# Designing a nanobody against the SOMBRERO NAC domain

The surface this nanobody covers lies near the start of the NAC domain of SOMBRERO, an Arabidopsis thaliana protein. It combines a largely hydrophobic N-terminal loop, a helix bearing glutamates and tyrosines, and a following loop with an aspartate beside a leucine.

Target sequence: VPPGFRFHPTEEELLYYYLKKKVSYEPIDLDVIREVDLNKLEPWELKEKCRIGSGPQNEWYFFSHKDKKYPTGTRTNRATAAGFWKATGRDKSIHLNSSKKIGLRKTLVFYTGRAPHGQKTEWIMHEYRLDDSENEIQEDGWVVCRVFKK

Starting nanobody: QVQLQESGGGLVQAGGSLRLSCAASGRTFSIYYIGWYRQAPGKEREFVATISISGSTNYADSVKGRFTISRDNAKNTVYLQMNSLKPEDTAVYYCAAAPPGYGGGYTSPEIYQYWGQGTQVTVSS

Backbone model:
Amino acid sequence: VPPGFRFHPTEEELLYYYLKKKVSYEPIDLDVIREVDLNKLEPWELKEKCRIGSGPQNEWYFFSHKDKKYPTGTRTNRATAAGFWKATGRDKSIHLNSSKKIGLRKTLVFYTGRAPHGQKTEWIMHEYRLDDSENEIQEDGWVVCRVFKK
Amino acid sequence: QVQLQESGGGLVQAGGSLRLSCAASGRTFSIYYIGWYRQAPGKEREFVATISISGSTNYADSVKGRFTISRDNAKNTVYLQMNSLKPEDTAVYYCAAAPPGYGGGYTSPEIYQYWGQGTQVTVSS
């Protein structure tokens, strides 16, 4: 990222360019989004582990693979050593050009302590997954995440 | 890699129209921001227009209302329709491609990684 420029992709760009290339194992021209094992990283560690460029950051990005623990892919474990991420609200559909659905956004909040009795924090995650119903692209367990603190 | 080739330049009378084409080879064109820039002799390269991967457009104030950028992803081609041309539009016109993710700043040539060779547009008075 050149000096004076900030990495701030749109939701369409995260799905249609970054995550799509990740799932297809294609080269990414602006390859600034790192892979993270969500279970091994606390939100406050992301600002050092997912740093992009030299300027201040208030949002962090990473790729994560969600189904390695369960080969059938039926369960998602979002616990960490210090807490867990809990989904809130309904998934939001993301469209390209306001017409073509390309994926879904899930919103999660981080809680410290053990599920289900943790203490709510101000850490928010937007978790994006591909869902191209026209092409029936199979989610390969990869997601791209945007994390920020309220 | 993306290779870009402009075409459609030439000599035209003031008030006339031209359509420039930017054809891409190599990678799929639809995943890039595409911009048109121009450079007159003795001047710095200046932003003309850009189109995002979703089709959103942005124009320099000097061309807004006269120029239209569009893309045909099936043909891997971006167009610049230039109407009501003026002598001050005389320049070499370049197309350029940049990866998405900068949030803004697509008016800056610095973030464009791939550039065409340019096509001359001359507007006679």

All structures and binding changes here are computed, and only experiments could confirm them. Residues are numbered sequentially along each chain, without an antibody numbering scheme. Each round mutates the best nanobody so far, called the reference.

1. What does G55N + Y102S do? Computed binding goes down sharply, and the starting design remains the reference. Binder Y102, in CDR3, lies against target V1, P2, F5 and L30, while G55 in CDR2 only grazes target N97. The mutant cannot be placed reliably on the target. Losing a large ring from a hydrophobic patch is the likelier cause, though the two mutations are not tested separately.

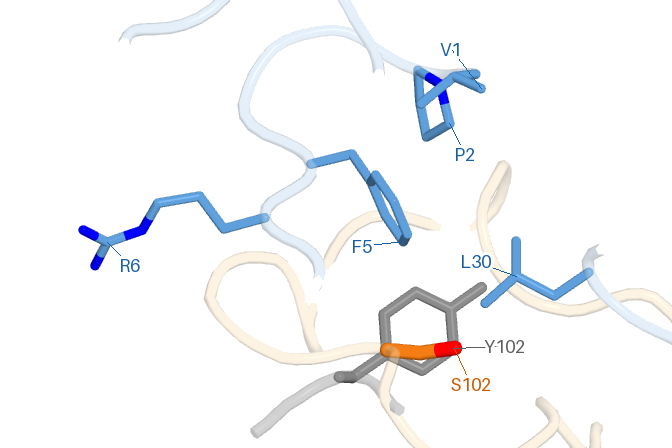
Y102S beside target V1, P2, F5, R6 and L30, with the old side chain gray, the new one orange and target residues blue. Only one of the repeated predictions is pictured each time, with dashes for its possible hydrogen bonds; some don't hold up in repeat predictions, and the text doesn't count them.

2. How does P100K fare? The modelled interaction gets much weaker, so the mutation is dropped. In CDR3, P100 rests on target E13 and Y17, and its backbone hydrogen-bonds to target Y18. Lysine might seem a good partner for the glutamate, but no dependable binding arrangement emerges. Proline's compact, rigid shape probably matters more here than added charge.

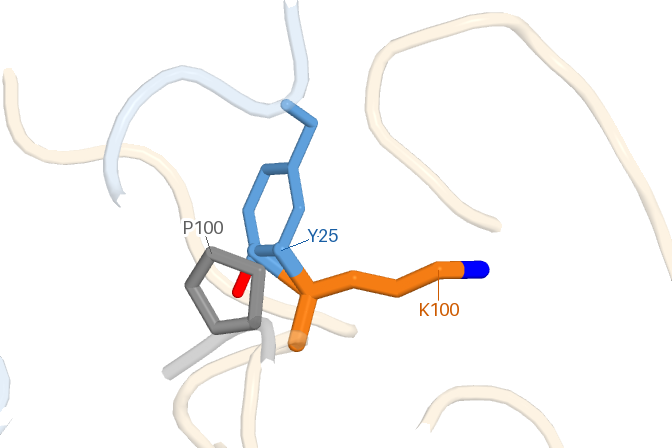
P100K with target Y25, the old binder superimposed on the new pose.

3. What happens with I31P? Computed binding goes up by a wide margin, making this the new reference. In CDR1, I31 touches target Y17, whereas proline touches both Y16 and Y17. Binder S30 gains a hydrogen bond to target Y16, and binder Y32 and I53 reach target Y17 and E12, respectively. Proline restricts the backbone, which may hold the loop in a shape that fits the helix.

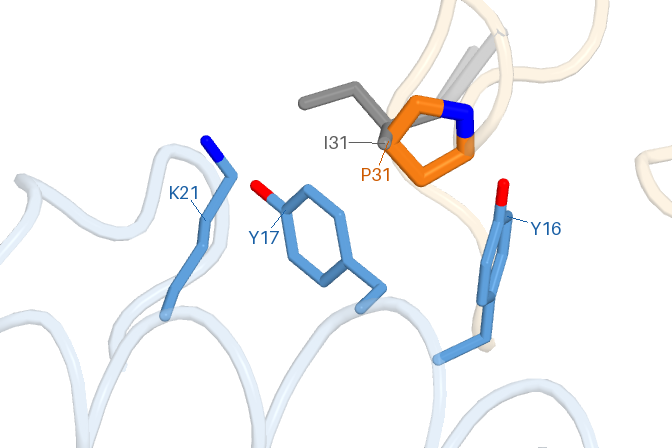
I31P beside target Y16, Y17 and K21.

4. What comes of P31I + Q113D? The modelled interaction becomes far weaker, and neither mutation is kept. The restored isoleucine touches target Y16, Y17 and K21, but its neighbors suffer: binder R27 loses its salt bridge to target D29, and binder S30 and Y32 let go of target Y16 and Y17. In CDR3, Q113 only brushes target D29, and aspartate finds no lasting partner. Undoing round 3 could be explanation enough.

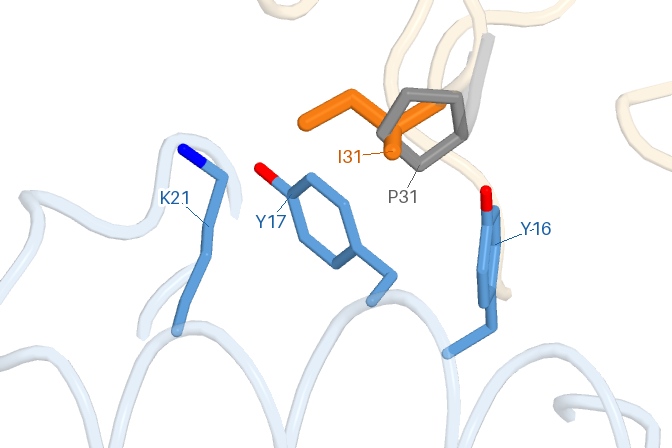
P31I beside target Y16, Y17 and K21.

5. How about I53L + G103P? Computed binding goes up slightly, and both mutations enter the reference. In CDR2, leucine keeps isoleucine's contacts with target E13 and Y16 but gives up E12 and L96. In CDR3, G103 hardly reaches target H8, while proline settles against both R6 and H8. That added contact is a plausible source of the gain, though this round alone cannot assign it.

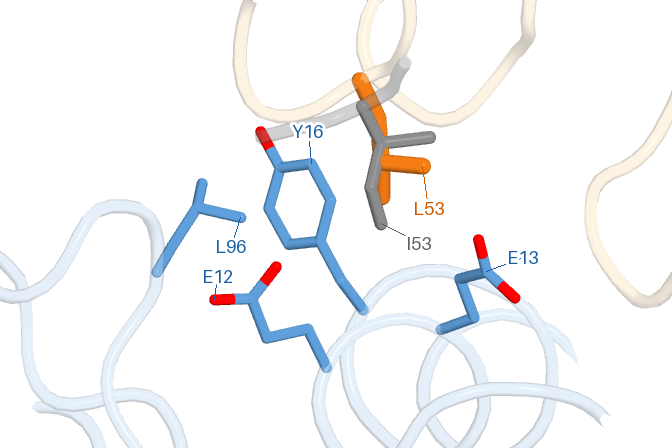
I53L among target E12, E13, Y16 and L96.

6. Where does P31I + I111L + Q113D lead? Computed binding falls steeply, so the reference stands. Leucine at CDR3 position 111 keeps target F5 and adds P2, and binder position 113 stays marginal. Isoleucine touches the same target tyrosines as proline, yet the neighboring CDR1 contacts lost in round 4 vanish again, suggesting that proline's value lies in positioning the loop.

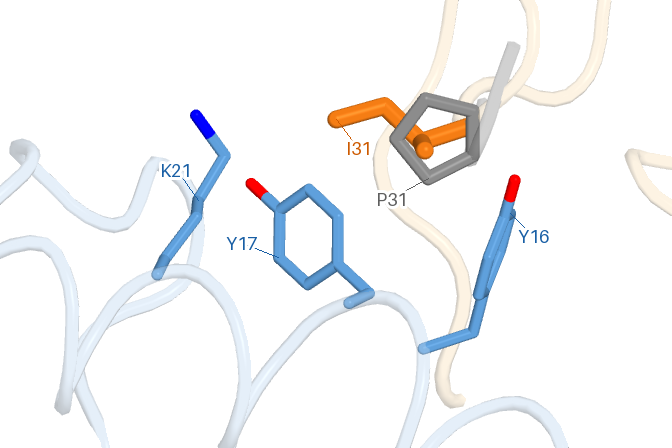
P31I with target Y16, Y17 and K21.

7. What is the effect of R27S + Y114Q? The modelled interaction gets weaker, and the pair is set aside. Both original residues hold target D29, R27 through a salt bridge and Y114 through a hydrogen bond and packing. Neither replacement keeps a steady contact. CDR1 appears to shift, with binder F29 meeting target K21 and E26 while binder P31 leaves the helix tyrosines. Serine removes a positive charge near target K21, but any relief apparently fails to cover the losses.

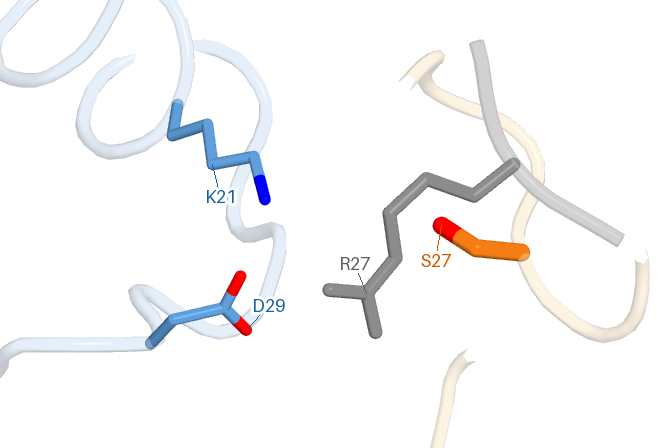
R27S near target K21 and D29.

8. What does I111W + Y114A bring? Computed binding goes down a long way, leaving the reference unchanged. Tryptophan touches target P2 in place of F5, and alanine cannot reach target D29 as tyrosine does. Binder R27 and S30 also lose their bonds, although binder S54 gains contacts with target E12 and L96. An oversized ring, a looser hold on the aspartate, or both could be responsible.

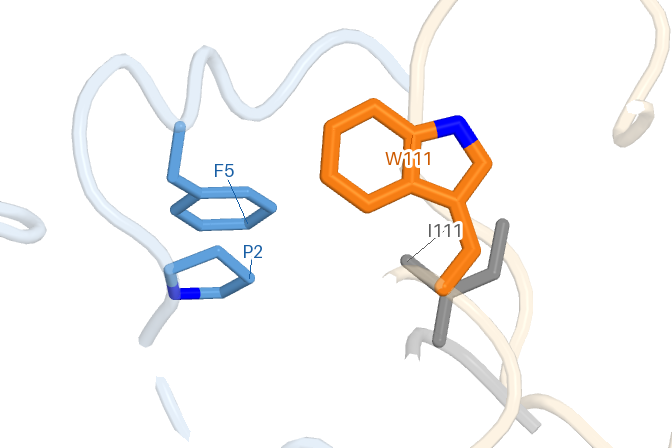
I111W beside target P2 and F5.

9. How does P31L + S108H + I111L turn out? The modelled interaction is much weaker, and none of these carries forward. Binder positions 108 and 111 touch target F5 before and after. Leucine at 31 keeps target Y16 and Y17 and adds K21, and binder T28 forms hydrogen bonds to target K21 and E26, but binder R27 and S30 lose their bonds. This again suggests a rearranged CDR1 without proline.

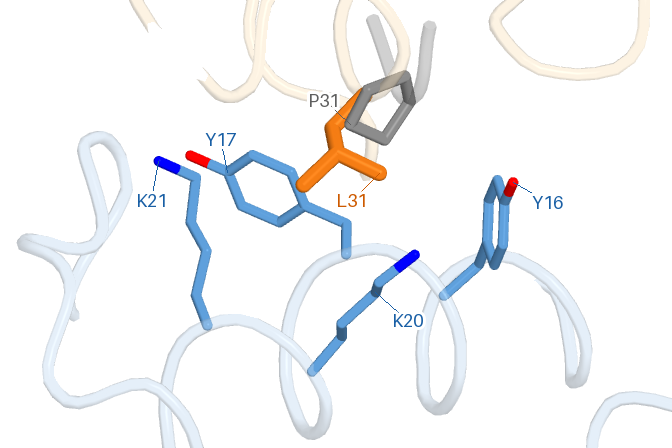
P31L with target Y16, Y17, K20 and K21.

10. What follows from Y32F + P99L? A large drop in computed binding keeps the reference in place. Binder Y32 lies against target Y17, K21 and D29 and hydrogen-bonds to D29, while binder P99 sits on target Y17, D29 and L30. The mutant's position is too uncertain to read new contacts. Phenylalanine lacks the hydroxyl, and leucine is bulkier and more flexible than proline, so either could upset this shared site.

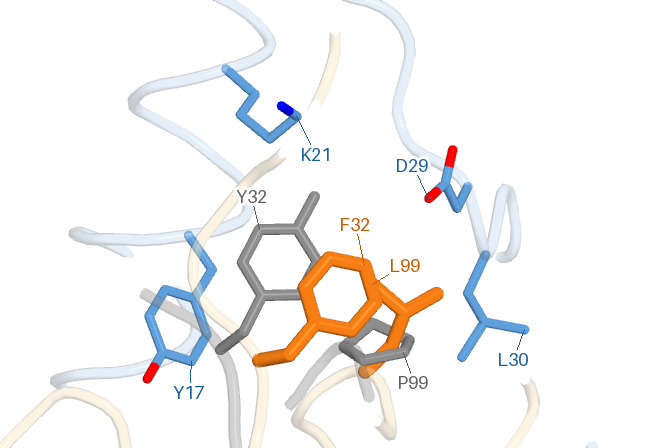
Y32F + P99L among target Y17, K21, D29 and L30.

11. What does Y102F do? The modelled interaction gets weaker, and the reference keeps tyrosine. Phenylalanine retains target P2, F5 and L30 and adds R6 and F7, so local contacts do not explain the decline. Farther away, binder R27 and S30 lose their bonds as binder T28 and F29 make new contacts, a shift that may outweigh the extra packing.

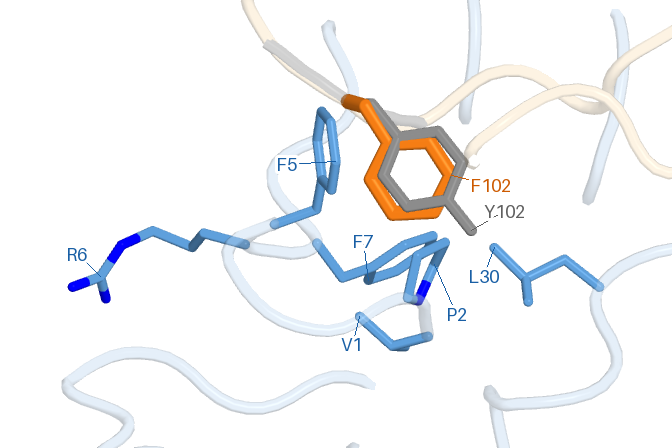
Y102F among target V1, P2, F5, R6, F7 and L30.

12. What happens with L53I? Computed binding stays about level, and leucine remains in the reference. Isoleucine keeps target E13 and Y16 and adds L96, while binder P103 loses target R6. The two similar side chains seem interchangeable here, which points to G103P as the source of round 5's small gain.

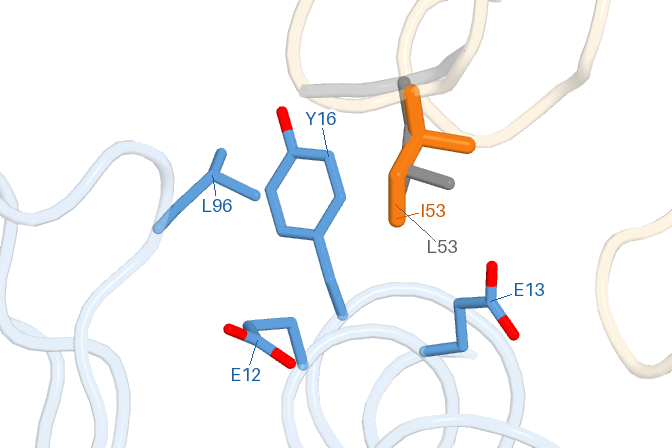
L53I among target E12, E13, Y16 and L96.

13. How does Y114W fare? The modelled interaction is essentially unchanged, and the mutation is not adopted. Tryptophan still leans on target D29 but lacks tyrosine's hydrogen bond, and a few contacts come and go elsewhere. Together with rounds 7 and 8, this suggests that aromatic packing matters more at this position than the hydroxyl.

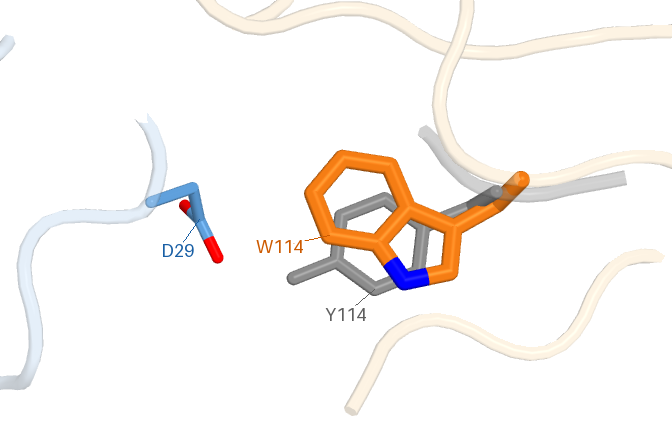
Y114W beside target D29.

14. What comes of L53I + Y102F + I111L? Computed binding edges up, and this becomes the reference. Isoleucine adds target E12 and L96, phenylalanine adds target V1, R6 and F7, and leucine stays on target F5. Binder Y33 loses its hydrogen bond to target E13, but unlike in round 11, binder R27 and S30 keep their bonds. Since L53I alone is neutral and Y102F alone is unfavorable, the gain seems to depend on context, and no single mutation can claim it.

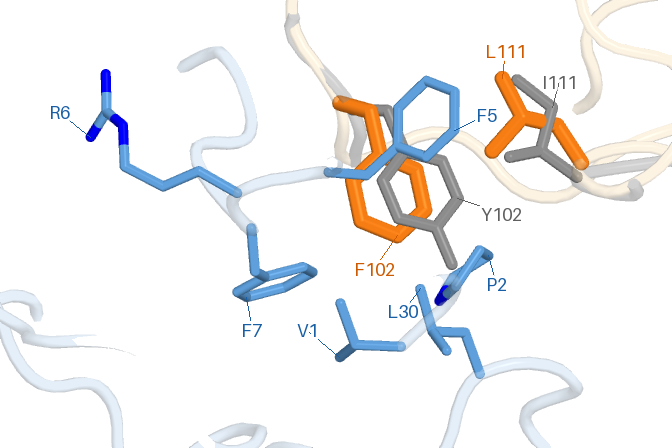
Y102F + I111L with target V1, P2, F5, R6, F7 and L30.

15. Where does P31I + F102Y + E110S lead? The modelled interaction weakens greatly, so the reference holds. Isoleucine adds target K21, but binder R27 and S30 once more lose their bonds. Tyrosine gives up target V1, R6 and F7, and binder position 110 only skims the target either way. Round 3 makes the lost proline the leading suspect, although the other mutations may contribute.

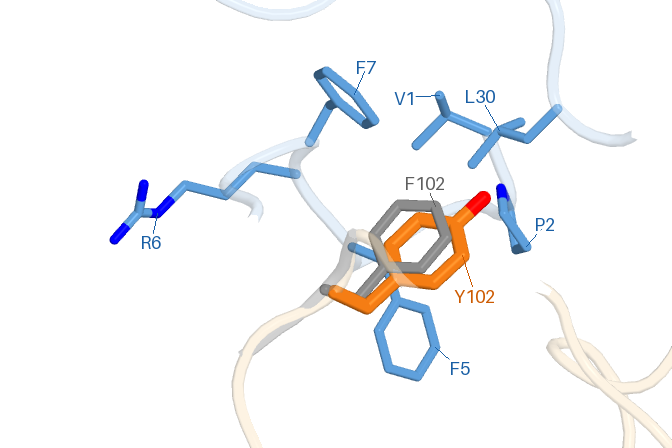
F102Y among target V1, P2, F5, R6, F7 and L30.

The best design overall comes from round 14. It differs from the start by I31P + Y102F + G103P + I111L, with far stronger predicted binding and a confidently modelled interface.

Final nanobody: QVQLQESGGGLVQAGGSLRLSCAASGRTFSPYYIGWYRQAPGKEREFVATISISGSTNYADSVKGRFTISRDNAKNTVYLQMNSLKPEDTAVYYCAAAPPGFPGGYTSPELYQYWGQGTQVTVSS

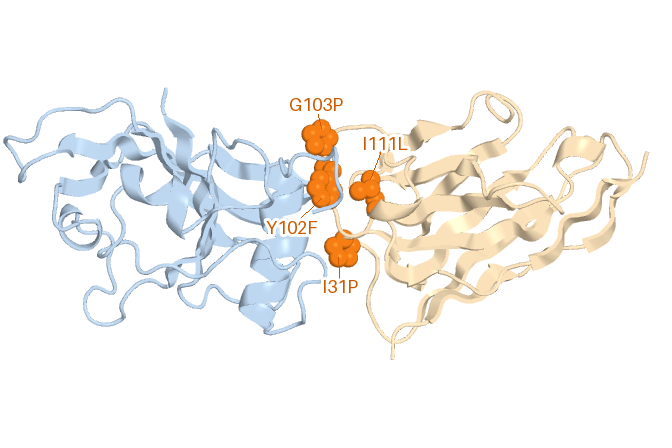
The whole final complex, with the target pale blue, the binder pale orange and side chains that differ from the start as orange spheres.

What does this target want from a binder? Along its helix, the predictions most clearly favor proline at binder position 31, against target Y16 and Y17, with binder S30 hydrogen-bonding alongside. Either isoleucine or leucine serves at binder position 53. Around target D29, the favored designs keep binder R27 for a salt bridge, Y32 for a hydrogen bond, P99 for packing and an aromatic ring at 114.

In CDR3, they retain P100 and G101, whose backbones bond to the target, and slightly prefer proline at 103, against target H8. The hydrophobic patch around target F5 suits an aromatic ring at binder position 102 and isoleucine or leucine at 111, with phenylalanine at 102 favored only in combination.

The predictions argue against lysine at binder position 100 and isoleucine at 31. Less certainly, because other mutations accompany them, they also disfavor leucine at 31, serine at 102, tryptophan at 111 and stripping away the partners of target D29. Extra local contact tends not to pay when CDR1 loses its hold on target Y16 and D29.